# Fitting a nanobody to a Marinoscillum STAS/SEC14 domain-containing protein

This site on the STAS/SEC14 domain-containing protein from Marinoscillum posed a mixed chemical problem. Hydrophobic side chains lay among threonines, lysines and arginines, so a binder had to cover nonpolar surface while leaving polar groups with either water or a partner.

Target sequence: MSSSITLKDTSGQTFFFCIPIYERGIIKCTWTGNLMEISPAKEAALSIVQQLKETGYTKVIDDNRLGSGPWPDFMDWLRTDWINALLKTNLKSYAHVVSPDTNAKQPAYEIFNQTIKNVDFVTFGSYDMALNWLEEN

Starting nanobody (VHH): QVQLVESGGGLVQPGGSLRLSCAASGSISSFDLVGWYRQAPGEQRESVASMIGDDETNYADSVKGRFTISRDNAKNTVALQMNSLKPEDTAVYYCHAATFLTADSYDYWGQGTQVTVSS

All structures and binding outcomes were computed rather than measured. Numbering runs sequentially along each chain, not by an antibody scheme. At each step, a script made substitutions in the baseline, the best binder so far.

## 1. I52F

With I52F in CDR2, the binder was predicted to bind the target more loosely. Binder I52 had packed against target T14, and the variant had no reliable modelled position. Phenylalanine kept the hydrophobic character, so its larger, flatter shape may have been the difficulty. The starting design remained the baseline.

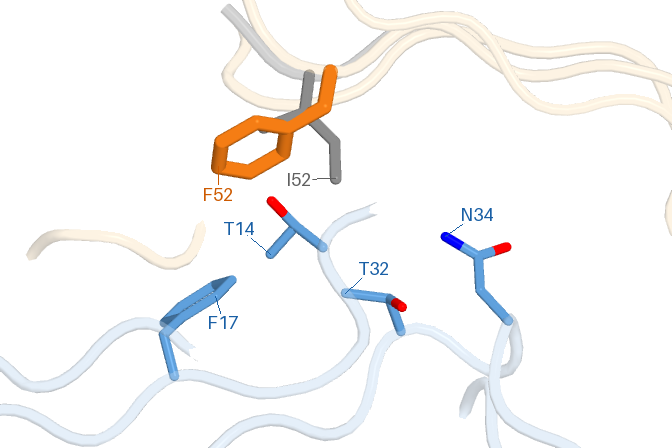
Binder I52F near target T14, F17, T32 and N34, with the old side chain gray, the new one orange and target residues blue. In every panel, a dashed line is a polar contact in that particular model; the text follows the consensus of the predictions, so the two can differ.

## 2. D104Q and S105Y

The predicted interface after D104Q and S105Y, both in CDR3, was far less stable. Binder D104 had formed a salt bridge with target R24, while binder S105 had hydrogen-bonded to target D63 and R65 and rested against target Y127. The variant's placement was uncertain. Lost charge, added bulk or both could have been responsible, and the pair was dropped.

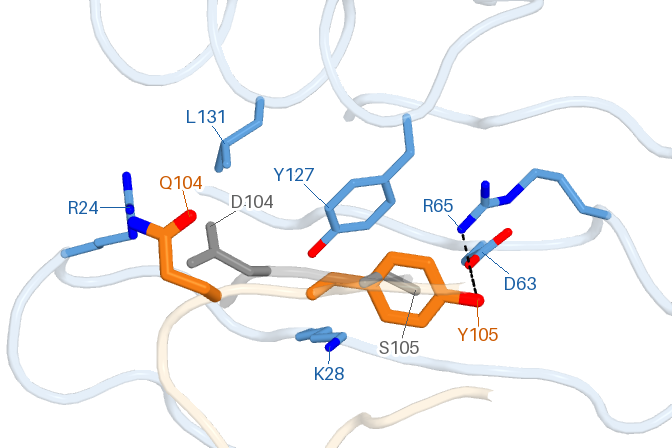
Binder D104Q and S105Y with target R24, D63, R65 and Y127.

## 3. D104W

The binder bearing D104W was expected to stick to the target far worse than the baseline. Tryptophan could not replace the aspartate's salt bridge to target R24, and its large ring may also have disturbed CDR3. No dependable complex emerged to distinguish these explanations, and the aspartate stayed.

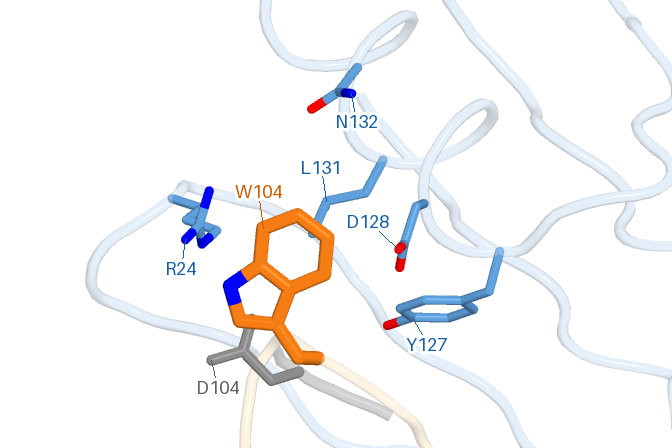
Binder D104W beside target R24, Y127, D128 and L131.

## 4. S105Y

Once S105Y was introduced alone, modelled binding became looser. The serine had sat among target D63, R65 and Y127, where a phenol ring probably lacked room, although the variant could not be placed with confidence. The loss was smaller than in step 2, suggesting that D104Q had added to the damage there. The baseline was unchanged.

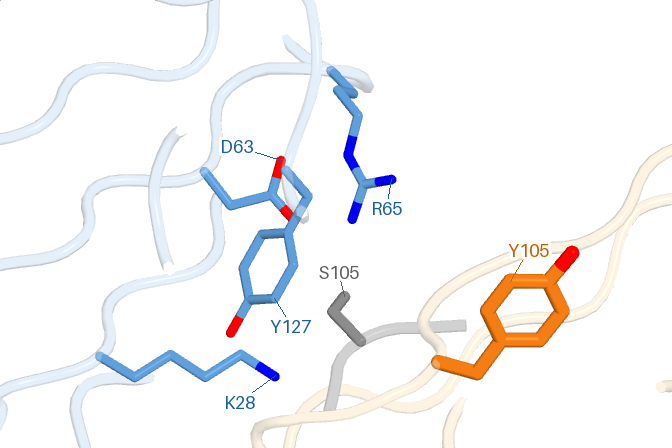
Binder S105Y, laid onto the earlier design's pose, with target K28, D63, R65 and Y127.

## 5. I52R and T99G

After I52R in CDR2 and T99G in CDR3, the computed interface was much less stable. Binder I52 had leaned on target T14, whereas binder T99 had only grazed target K28. Arginine may have brought an unwelcome positive charge near target K8, and glycine may have loosened its loop. With no trustworthy structure and neither substitution tested alone, the cause stayed open. Both were discarded.

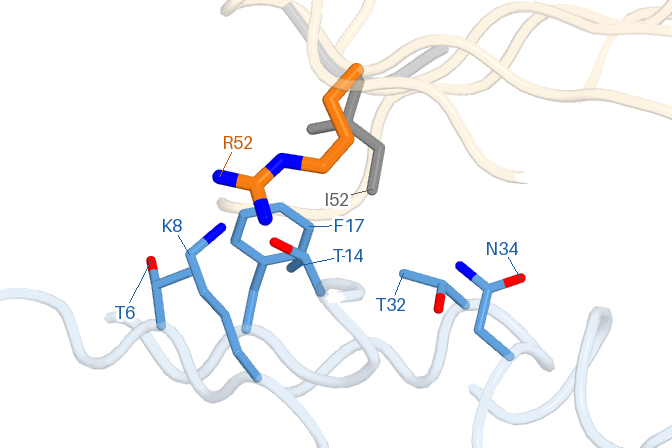
Binder I52R, overlaid on the earlier design's pose, near target K8, T14, F17 and T32.

## 6. E56H

The binder carrying E56H in CDR2 was predicted to hold the target far less well than the baseline. Binder E56 had made a salt bridge with target K8, packed against target T14 and hydrogen-bonded to that threonine's side chain and backbone. A mostly neutral histidine probably could not reproduce this network. The variant found no convincing orientation, and the glutamate was retained.

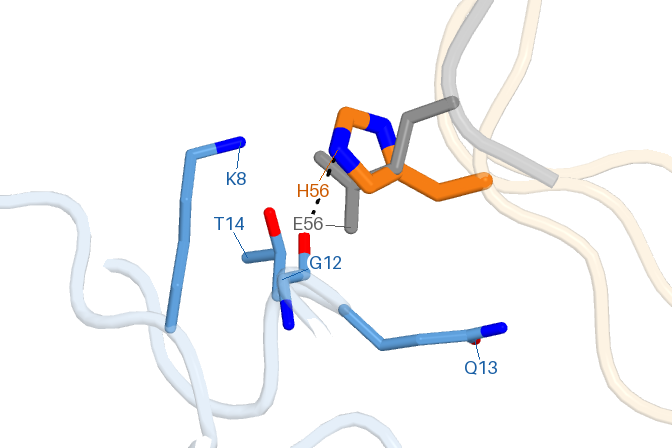
Binder E56H with target K8, G12, Q13 and T14.

## 7. N58Y

With N58Y in CDR2, the binder was predicted to bind about as before. The asparagine had packed against target Q13, and the tyrosine kept that contact while also reaching target N34. There seemed to be room for a ring here, but the extra contact brought no clear benefit, so the baseline kept N58.

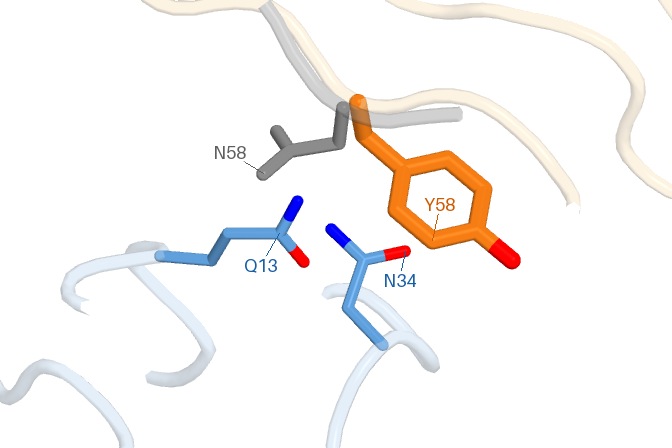
Binder N58Y next to target Q13 and N34.

## 8. L33N and F100Q

The modelled interface after L33N in CDR1 and F100Q in CDR3 was far less stable. Binder F100 had nestled against target F17, T30 and L66, with its backbone hydrogen-bonded to target K28. Binder L33 had merely brushed target T32. Losing the aromatic packing was a plausible cause, but both positions turned polar together and the resulting geometry was uncertain. Neither substitution was kept.

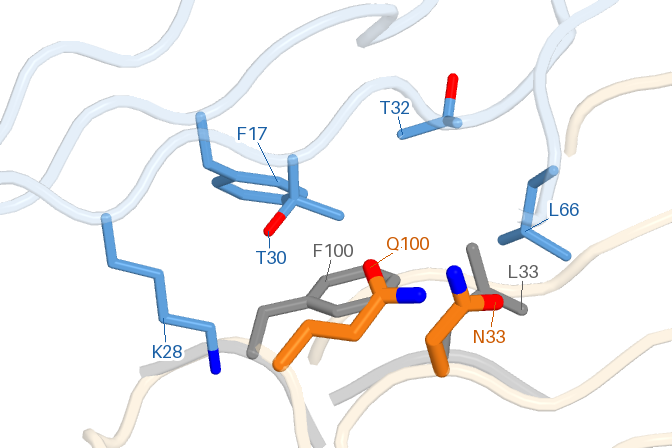
Binder L33N and F100Q with target F17, K28, T30, T32 and L66.

## 9. N58L and A103D

The binder bearing N58L in CDR2 and A103D in CDR3 was expected to stick much worse than the baseline. Binder N58 had contacted target Q13, while binder A103 had packed against target I21 and R24 and made a backbone hydrogen bond to target Y127. Burying a short, charged side chain beside that isoleucine could have been costly, though the leucine's share was unknown. The variant gave no credible binding arrangement and was set aside.

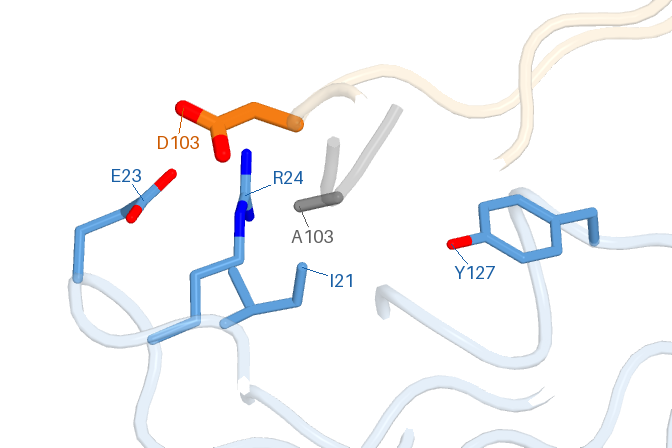
Binder A103D, superposed on the earlier design's pose, near target I21, E23, R24 and Y127.

## 10. D107R

Once D107R was placed in CDR3, predicted binding became far looser. Binder D107 had formed a salt bridge with target R65, so the reversal presumably replaced attraction with repulsion. The new contacts could not be assigned reliably, and the starting design was still the baseline.

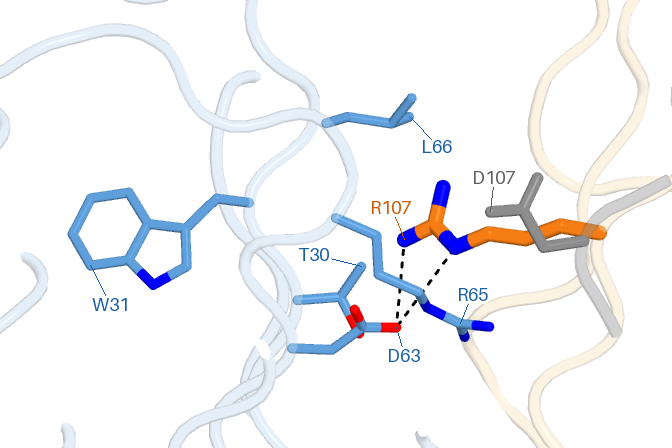
Binder D107R with target D63, R65 and L66.

## 11. S105G

The predicted interface after S105G in CDR3 was more stable. The serine's hydrogen bonds to target D63 and R65 and its packing against target Y127 gave way to a glycine backbone hydrogen bond to target R65. Elsewhere, binder F100 gained packing against target T32, as did binder D107 against target R65. Removing the side chain may have let the loop settle more snugly, which would also fit the poor showing of tyrosine here. This variant became the baseline.

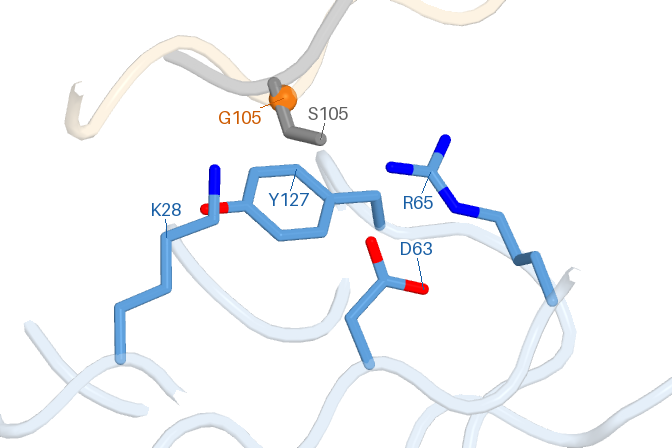
Binder S105G among target K28, D63, R65 and Y127.

## 12. T102N and D104Y

The binder with T102N and D104Y in CDR3 was predicted to stick far worse than the new baseline. Binder position 102 kept its backbone hydrogen bond to target K28. In this baseline, binder D104 no longer paired with target R24 and only skimmed target K28 and Y127; its tyrosine replacement gained a backbone hydrogen bond to that lysine. These contacts did not explain the loss, and the pair was rejected.

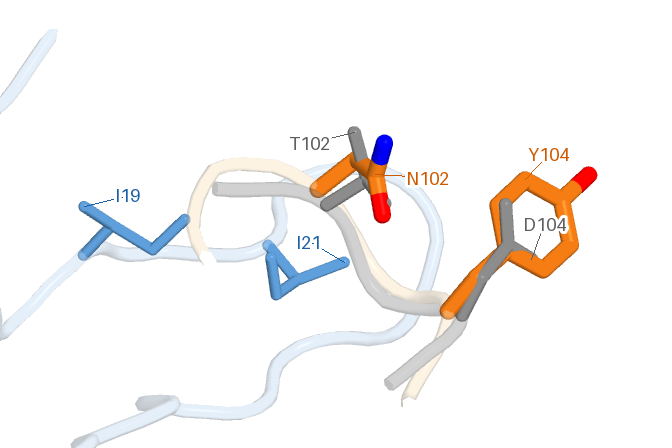
Binder T102N and D104Y with target I19 and I21.

## 13. D107S

With D107S in place, the binder was modelled to bind more loosely. The aspartate had both packed against target R65 and formed a salt bridge with it, whereas serine scarcely reached it. Binder Y37 and N58 gained hydrogen bonds to the target backbone, and binder I52 met target F17. However, binder E56 lost its bond to the backbone of target T14, binder N58 its bond to target N34, and binder F100 its packing against target L66. Together with step 10, this argued for a negative charge here, and D107 stayed.

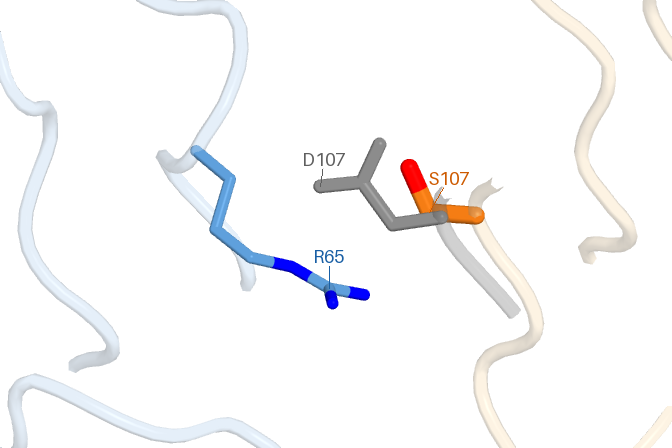
Binder D107S beside target R65.

## 14. A103E

The computed interface after A103E in CDR3 was about as stable as before. Glutamate preserved the alanine's packing against target R24 and its backbone hydrogen bond to target Y127, adding contact with target I21 and a salt bridge to target R24. The cost of desolvating and ordering a flexible, charged side chain may have cancelled those gains. The baseline kept alanine.

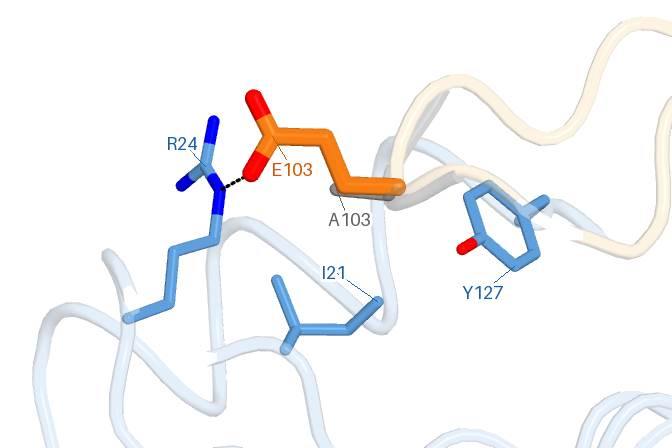
Binder A103E with target I21, R24 and Y127.

## 15. L33M and T102N

The binder bearing L33M in CDR1 and T102N in CDR3 was expected to stick better than the baseline. Binder L33 had hardly met target L66, but the longer, more flexible methionine packed against it. Binder N102 kept the backbone hydrogen bond to target K28, while binder N58 lost its bond to target N34. Improved hydrophobic contact was a plausible explanation, although neither substitution was isolated. The result also suggested that D104Y had contributed to the loss in step 12. Both L33M and T102N joined the baseline.

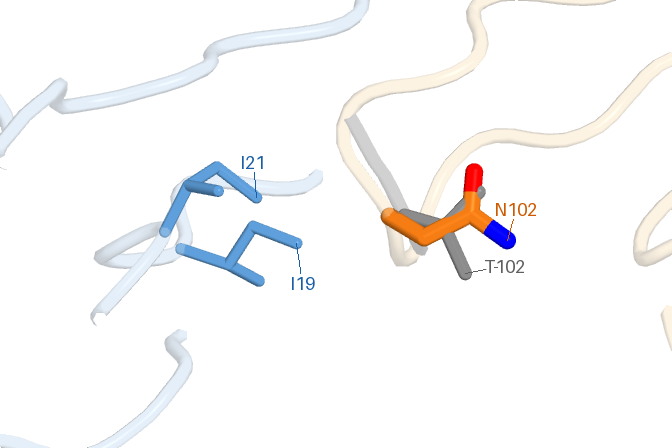
Binder T102N near target I19 and I21.

## 16. L101G and D107N

Once L101G and D107N were made in CDR3, predicted binding was far looser. Glycine removed the side chain that had covered target F17 and I19, and asparagine removed the charge that had paired with target R65. Either loss could have mattered, and no well-defined complex was obtained. The baseline stood.

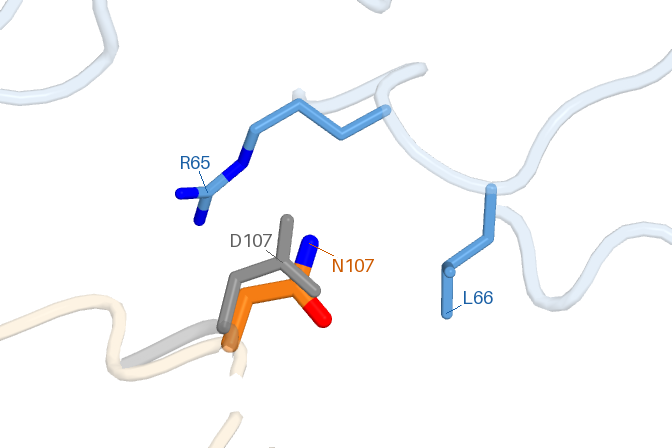
Binder D107N with target R65 and L66.

## The final design and what the target favored

The best design carried L33M, T102N and S105G. It was predicted to bind far better than the starting nanobody, with moderate confidence in its modelled interface.

Final sequence: QVQLVESGGGLVQPGGSLRLSCAASGSISSFDMVGWYRQAPGEQRESVASMIGDDETNYADSVKGRFTISRDNAKNTVALQMNSLKPEDTAVYYCHAATFLNADGYDYWGQGTQVTVSS

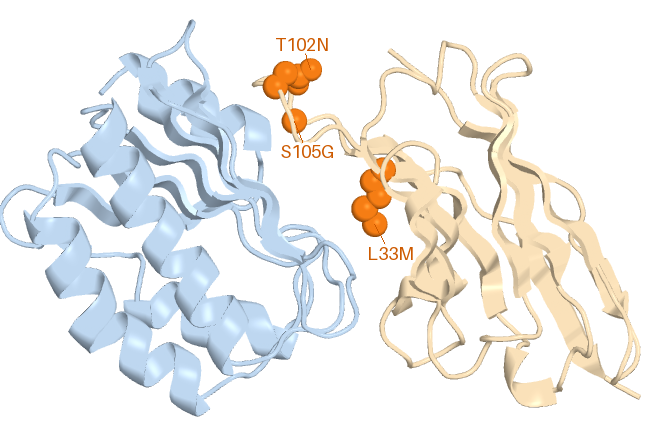
The whole final complex, with the target pale blue, the binder pale orange and side chains that differ from the start as orange spheres.

The predictions favored a hydrophobic center, with binder F100 and L101 covering target F17, I19 and L66, and binder M33 and H96 also meeting that leucine. Acidic side chains were preferred at binder 56 and 107, opposite target K8 and R65. The CDR3 backbone supplied hydrogen bonds to target K28, R65 and Y127, and glycine was the best residue tried at binder 105. Isoleucine suited binder 52, while M33 and N102 were supported only as a pair.

The predictions disfavored the aromatic replacements tried at binder 52, 104 and 105, and the removal of negative charge at binder 56 or 107. Tyrosine at binder 58 and glutamate at binder 103 were tolerated, but their extra contacts did not translate into tighter predicted binding.